Antibody Fv design against Fionnbharthvirus pyrophosphatase

The target was Fionnbharthvirus pyrophosphatase, possibly one domain of it: MTEETTYRAARLDAETIDDLAALPSSSIAYDDPQADNNTRAAFAAEALVAYVRRVGDPGELETAVTDLLGDLRHLCDALGLDFEDAAEMSFCHYDAEIRGEL

The starting Fv, with its heavy (HC) and light (LC) chains each numbered sequentially, was: VH: EVQLVESGGGLVQPGGSLRLSCAASGFLFYPYSMNWVRQAPGKGLEWVGEIKRRRKGGTTHYAESVKGRFTISRDDSKNSLYLQMNSLKTEDTAVYYCARIMVARIGARRYVYYLYPWGQGTTVTVSS VL: DIVMTQTPLSLSVTPGQPASISCKSSQSLVDSDGNTALNWVLQKPGQSPQRLIYEVSNRFSGVPDRFSGSGSGTDFTLKISRVEAEDVGVYYCMQVLELITFGQGTKLEIK

This is the structural model for those sequences.
Amino acid sequence: MTEETTYRAARLDAETIDDLAALPSSSIAYDDPQADNNTRAAFAAEALVAYVRRVGDPGELETAVTDLLGDLRHLCDALGLDFEDAAEMSFCHYDAEIRGEL
Amino acid sequence: EVQLVESGGGLVQPGGSLRLSCAASGFLFYPYSMNWVRQAPGKGLEWVGEIKRRRKGGTTHYAESVKGRFTISRDDSKNSLYLQMNSLKTEDTAVYYCARIMVARIGARRYVYYLYPWGQGTTVTVSS
Amino acid sequence: DIVMTQTPLSLSVTPGQPASISCKSSQSLVDSDGNTALNWVLQKPGQSPQRLIYEVSNRFSGVPDRFSGSGSGTDFTLKISRVEAEDVGVYYCMQVLELITFGQGTKLEIK
């Protein structure tokens, strides 16, 4: 059995929203899956920071992520979108990206 | 390791029926649309049909050459794809492959689709 | 259905020489987002098809840079700058815009 390489985003030593807000800016180059996935995580961090600063910081990053996901369900309802379908497709993209497919 | 394995091929007389299976491993099956592709001896690849992922209703589409005779189904709890072939004809003789449709992001509004993985194939021979 | 037509259907090439394969679709493969849904696959002798090129010109990981794709709309070309023995097999263009269809295939052999 051959172990397949995955390119999971590098672990961040971040505990607070301010830690996430301090992450460096970068761009996806589409030629380095590891660096690209680090950058994708930073894009999501940027969105989480903006959300938390608007609605209030719950004090834990896990709770902030959970709260944003909950509000995305409400937004999907308002737009007539299927949140569970979006979540399913997001997994497909993520799976391809961590395997370095392409 | 992502893998698809077909089974159920064999020798069958014209007018007969056969059911092919495709077992998936190494990836989460239910979010993916699946396809059957066949290859007659010495010939090129021919798309047979597709079944959409569960949240798109599991809708099926077929090549005109098999419509009404072949039925694609899936059992997400068993990570399996099936092809029921009825009213088989000699021209259905082929190696049958299953393949997963992938979608990948390659930029803003840039999405690509491709078949990966492909199974190793299972051979169906329809002869009198 | 979108018809995919490949030429030539067979190629015999001296090692180290270039090869060129043409693929023509019966209608434009450009989708509503401007993406061109044209891929190339290779089937080596005795093997299942394997991915080669996506969206006209992009090599999948592990595909040597001697392979290049080009074209637009309905006219596409796959080129191998210097054919090697491992390149033997049948090359198919395929469209993924709607109800997947394949070209007839181009058999590449070494002479």

All structures and outcomes here came from calculation, and none was measured in the laboratory.

The first variant was HC R105I. HC Arg105 rested against target His93 and formed a salt bridge with Glu97, though it also lay near the target's positive Arg40. The replacement was predicted to impair binding. The complex could not be modelled reliably, but isoleucine cannot pair with a carboxylate, so the missing salt bridge was a plausible cause.

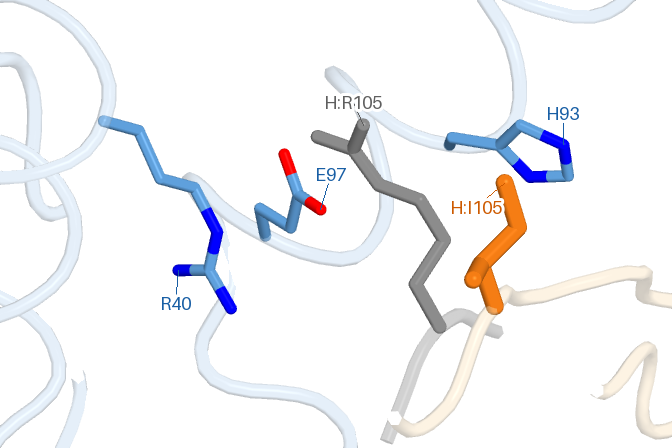
HC R105I near target Arg40, His93 and Glu97, with the old side chain gray, the new one orange and target residues blue. In every panel, a dashed line is a polar contact in that particular model; the text goes by what most predictions agree on, which may be fewer bonds.

HC M102R replaced a methionine that lay against target Ala96. Predicted affinity increased, and this became the working design. The arginine kept that contact, formed salt bridges with target Asp95 and Glu101, and hydrogen-bonded to the Cys92 backbone. Pairing with these acids probably outweighed the nearby charge of target Arg99 and the loss of hydrogen bonds from HC Tyr32 and LC Ser61.

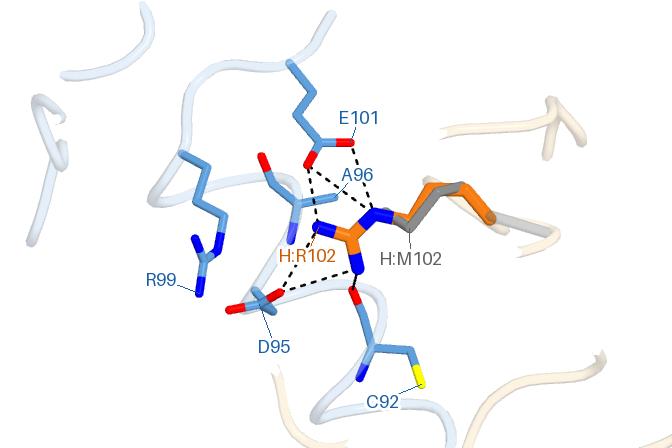
HC M102R with target Cys92, Asp95, Ala96, Arg99 and Glu101.

Next came HC Y111E + LC S61R + LC V96L. HC Tyr111 leaned on target His93, LC Ser61 hydrogen-bonded to the target backbone at Gly100 and Glu101, and LC Val96 had no lasting contact. The calculation favored the variant, and all three replacements were kept. The glutamate added a hydrogen bond to target His93, while the longer arginine reached Pro33 and Leu102 and bonded to the backbone of Gly100 and Leu102. Either could have contributed, but neither was tested alone.

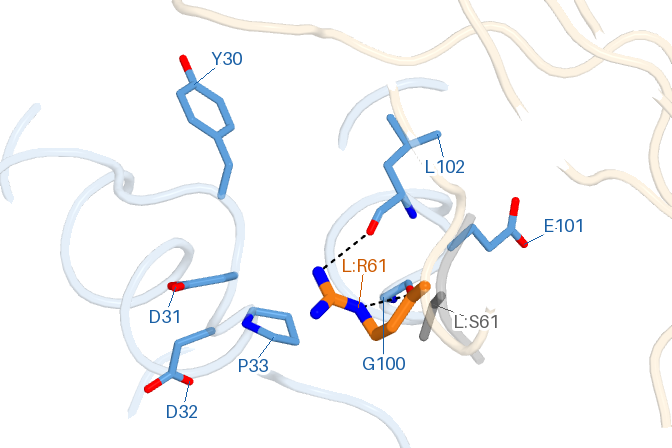
LC S61R with target residues including Pro33, Gly100, Glu101 and Leu102.

In HC K56H + HC V103E + HC I106Y + LC R61V, the outgoing lysine and isoleucine only grazed target Asp85 and Tyr30, respectively. HC Val103 covered target Met89, Cys92 and His93, and LC Arg61 held target Pro33 and the C-terminal tail. The result was a large predicted loss. The Fv shifted, LC Val61 made no stable contact, and HC Arg102 lost its bridge to target Asp95, although the new tyrosine met target Tyr30. Releasing the tail and putting a charge against target Met89 were both possible costs.

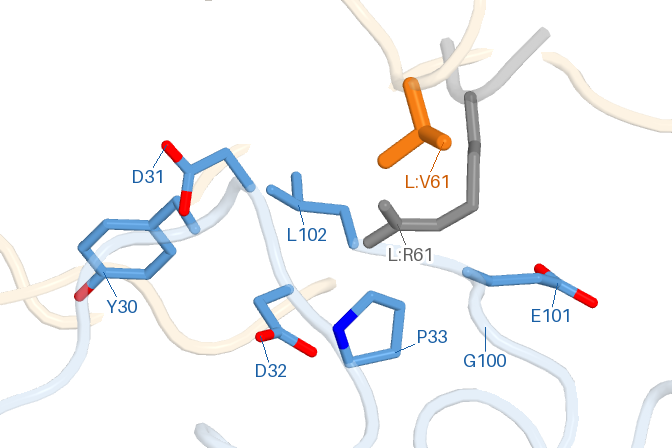
LC R61V near target Pro33 and Gly100 to Leu102.

HC L28F + HC P31R + HC R105S + LC F60T followed. HC Leu28 touched target Phe91, HC Pro31 sat on target Glu88, Phe91 and Cys92, HC Arg105 paired with target Glu97, and LC Phe60 met target Leu102. This was a far poorer predicted binder, with no dependable binding geometry. Removing HC Arg105 had already hurt alone, but the other replacements' share was unknown.

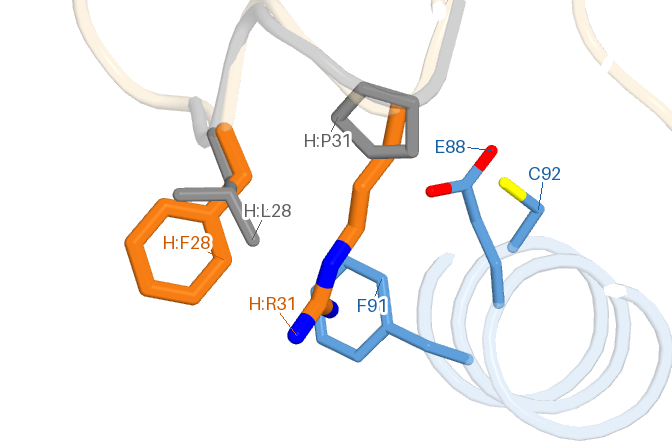
HC P31R + HC L28F, overlaid on the working design's pose, with target Glu88, Phe91 and Cys92.

HC R102A + HC Y114P + LC Y54L changed residues around the target's tail. The arginine bridged target Asp95 and Glu101, both tyrosines contacted target Leu102, and HC Tyr114 also hydrogen-bonded to target Glu101. Predicted affinity decreased sharply. The smaller replacements made marginal contact at most, and LC Arg61 also let go of target Leu102. The tail had apparently lost both polar partners and aromatic cover.

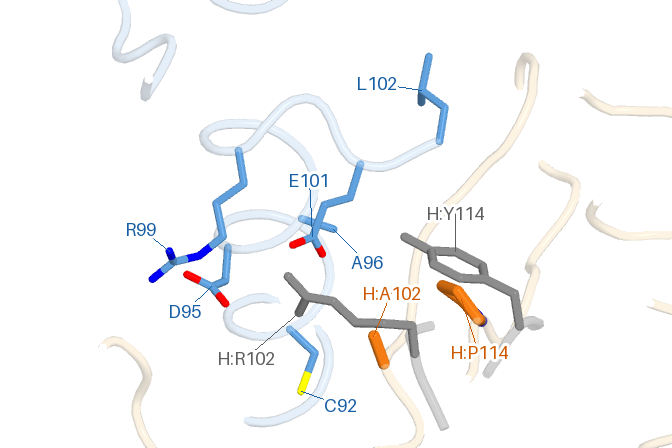
HC R102A + HC Y114P with target residues including Asp95, Glu101 and Leu102.

In HC R55K + HC A104I + HC R105Q, the first arginine had bridged target Asp82 and lain along Glu84, Asp85 and Glu88. The alanine had touched target Leu102, and the second arginine His93 and Glu97. The calculation strongly disfavored the combination and could not place it with confidence. Lysine preserved the charge facing the acidic patch, so the neutral glutamine or bulkier isoleucine may have mattered more.

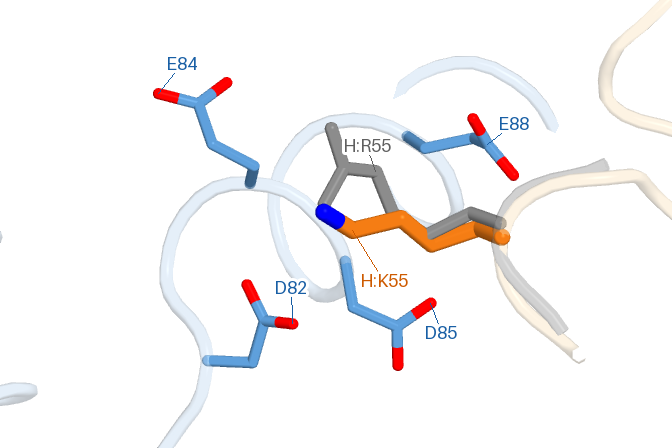
HC R55K facing target Asp82, Glu84, Asp85 and Glu88.

HC A104L + HC R105S + HC E111I + HC Y116F replaced the alanine beside target Leu102, the arginine and glutamate around His93, and a tyrosine against Glu101. It was a poorer predicted binder. The leucine settled on target His93 and Ala96, the serine made a backbone hydrogen bond to His93, and the phenylalanine stayed on Glu101. These contacts probably failed to repay the lost Glu97 salt bridge and the glutamate's bond to His93.

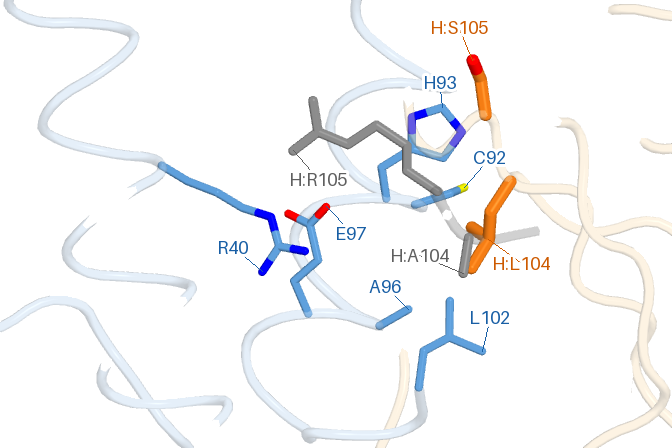
HC A104L + HC R105S with target residues including His93, Ala96, Glu97 and Leu102.

HC A108P altered a residue that only brushed target Tyr30. Predicted affinity was essentially unchanged, and the working design stayed as it was. Proline made the same glancing contact, suggesting that the loop tolerated a stiffer backbone here.

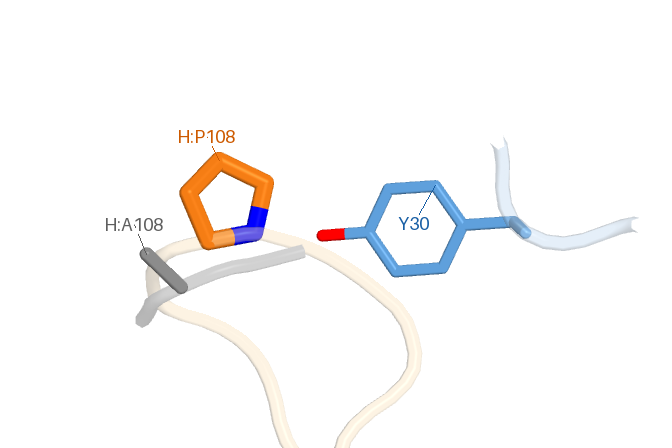
HC A108P beside target Tyr30.

The next variant was HC Y30W + HC R53S + HC R105F + LC Y54H. HC Tyr30 skimmed target Glu88, HC Arg53 bridged target Asp85 and Glu88 and touched Met89, HC Arg105 bridged target Glu97, and LC Tyr54 met target Leu102. These replacements were predicted to impair binding severely. No trustworthy complex emerged, but taking two arginines away from an acidic helix was a likely reason.

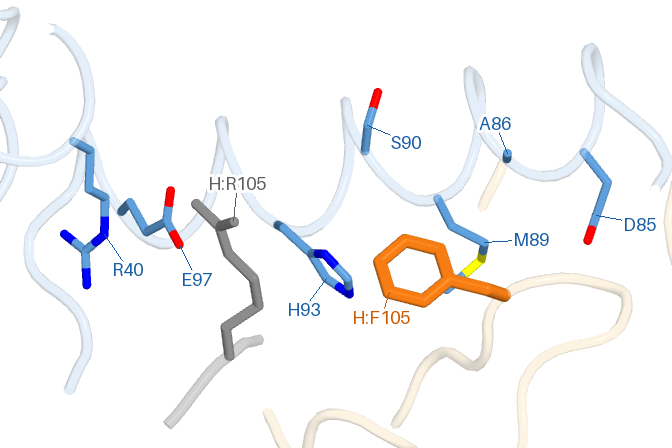
HC R105F, overlaid on the working design's pose, with target residues including Arg40, Met89, His93 and Glu97.

In HC L28E + HC I101L + HC V103P + HC A108P, the original leucine touched target Phe91 and the valine Met89, Cys92 and His93. The isoleucine had no persistent contact, and the alanine grazed target Tyr30. This better predicted binder became the working design. HC Glu28 stayed on target Phe91, HC Pro103 kept target Met89 and Cys92, and the other two positions gained no contacts. Nearby, HC Arg100 bridged target Glu101 and HC Arg102 regained its bond to the target Cys92 backbone. The loop replacements may have positioned these arginines better, though none could be credited individually.

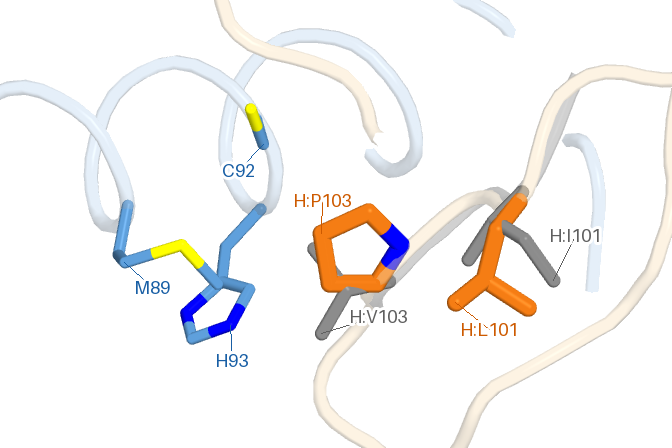
HC V103P + HC I101L with target Met89, Cys92 and His93.

HC R105H exchanged the arginine contacting target His93 and Glu97 for histidine. The outcome was a predicted loss. Histidine touched and hydrogen-bonded to target His93 but, being shorter and mostly neutral, did not bridge Glu97. As with isoleucine, this pointed to the value of the salt bridge.

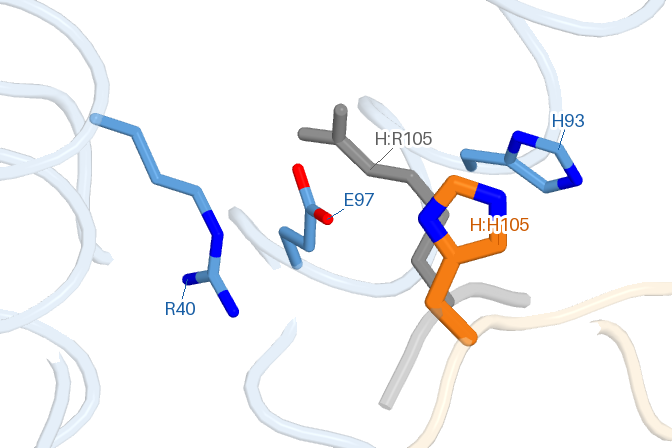
HC R105H with target Arg40, His93 and Glu97.

HC R102G + HC A104G + HC R105Q + LC R61S replaced the arginines pairing with target Asp95, Glu101 and Glu97, the alanine on Leu102, and the arginine holding the tail's backbone. Predicted affinity fell. The glycines and serine made little or no contact, and the glutamine kept only target His93. New contacts elsewhere, including a hydrogen bond from HC Tyr32 to target Asp95, seemingly could not make up for the salt bridges.

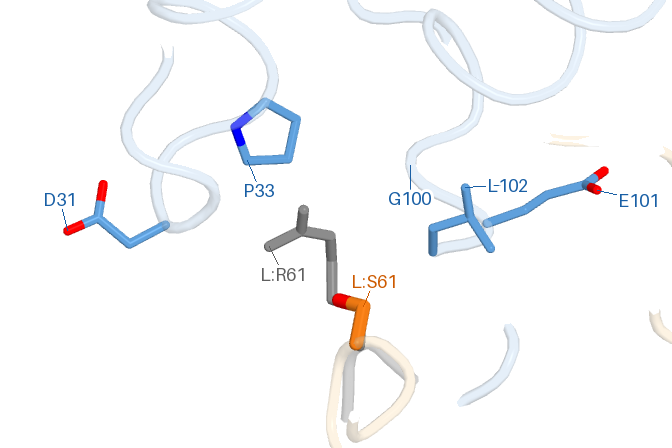
LC R61S near target Asp31, Pro33 and Gly100 to Leu102.

HC F27E + HC R105W + LC F60V involved a phenylalanine at the edge of target Arg99, the arginine paired with Glu97, and a phenylalanine against Leu102. The variant was heavily disfavored by the calculation. Its placement was too uncertain for contacts to explain why, although the result matched the direction of every other removal of HC Arg105.

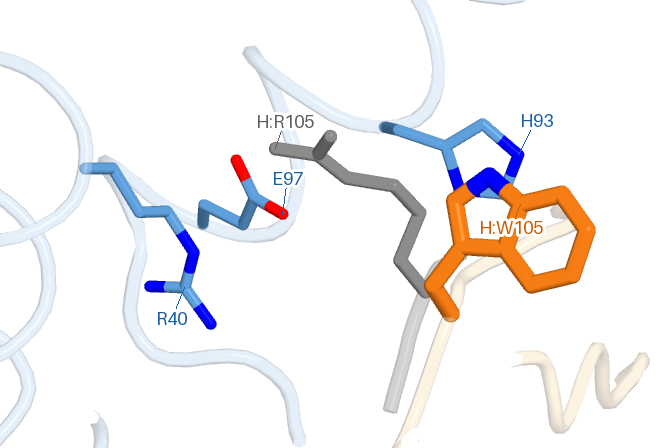
HC R105W with target Arg40, His93 and Glu97.

HC G26K added a side chain to a glycine whose backbone hydrogen-bonded to target Arg99. Predicted binding stayed about level, and the replacement was not kept. That bond needs no side chain and survived, while HC Lys56 lost its bridge to target Asp85 with no evident net cost.

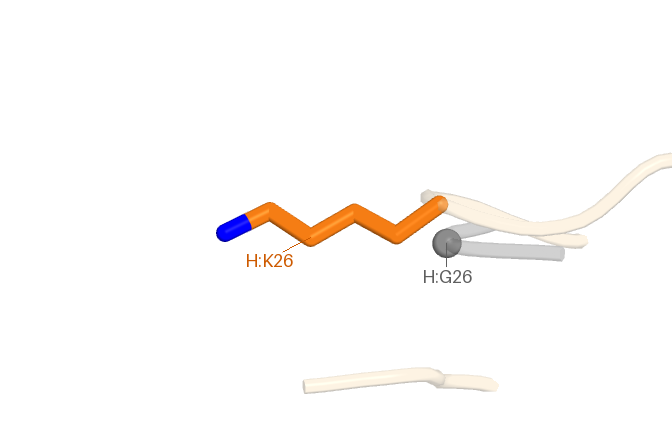
HC G26K, with no target residue close enough to draw.

The best design overall carried HC L28E + HC I101L + HC M102R + HC V103P + HC A108P + HC Y111E + LC S61R + LC V96L. It was a far better predicted binder than the starting Fv, with an interface modelled at moderate confidence. Its sequence was: VH: EVQLVESGGGLVQPGGSLRLSCAASGFEFYPYSMNWVRQAPGKGLEWVGEIKRRRKGGTTHYAESVKGRFTISRDDSKNSLYLQMNSLKTEDTAVYYCARLRPARIGPRREVYYLYPWGQGTTVTVSS VL: DIVMTQTPLSLSVTPGQPASISCKSSQSLVDSDGNTALNWVLQKPGQSPQRLIYEVSNRFRGVPDRFSGSGSGTDFTLKISRVEAEDVGVYYCMQLLELITFGQGTKLEIK

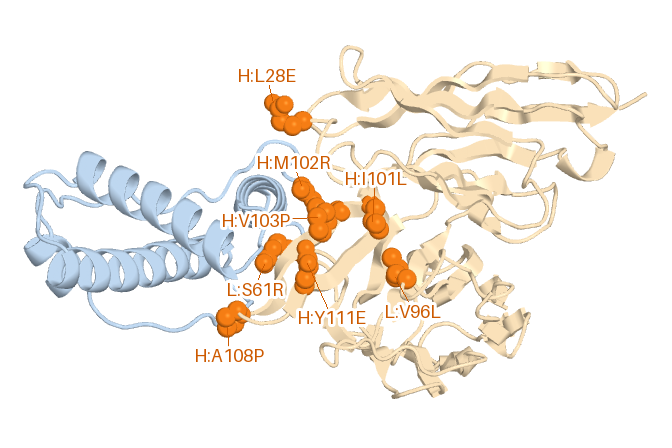
The final complex, with the target pale blue, the binder pale orange and side chains that differ from the start as orange spheres.

The predictions favored long, positive side chains facing the target's acids. The clearest cases, both tested by single replacements, were HC Arg102 against target Asp95 and Glu101, and HC Arg105 against target Glu97. Each was preferred despite a target arginine nearby. HC Arg53 and Arg55 served the patch at target Asp82, Asp85 and Glu88, though they were only changed in combinations.

With the same caveat, the predictions favored aromatic rings around target Leu102 (HC Tyr114, LC Tyr54 and LC Phe60), LC Arg61 along the tail's backbone, a hydrogen-bonding HC Glu111 at target His93, and a compact nonpolar residue such as HC Pro103 over target Met89 and Cys92. HC positions 26 and 108 tolerated the replacements tried. The changes to avoid, by these calculations, were shortening or neutralizing the interface arginines and stripping the aromatic cover from the target's tail.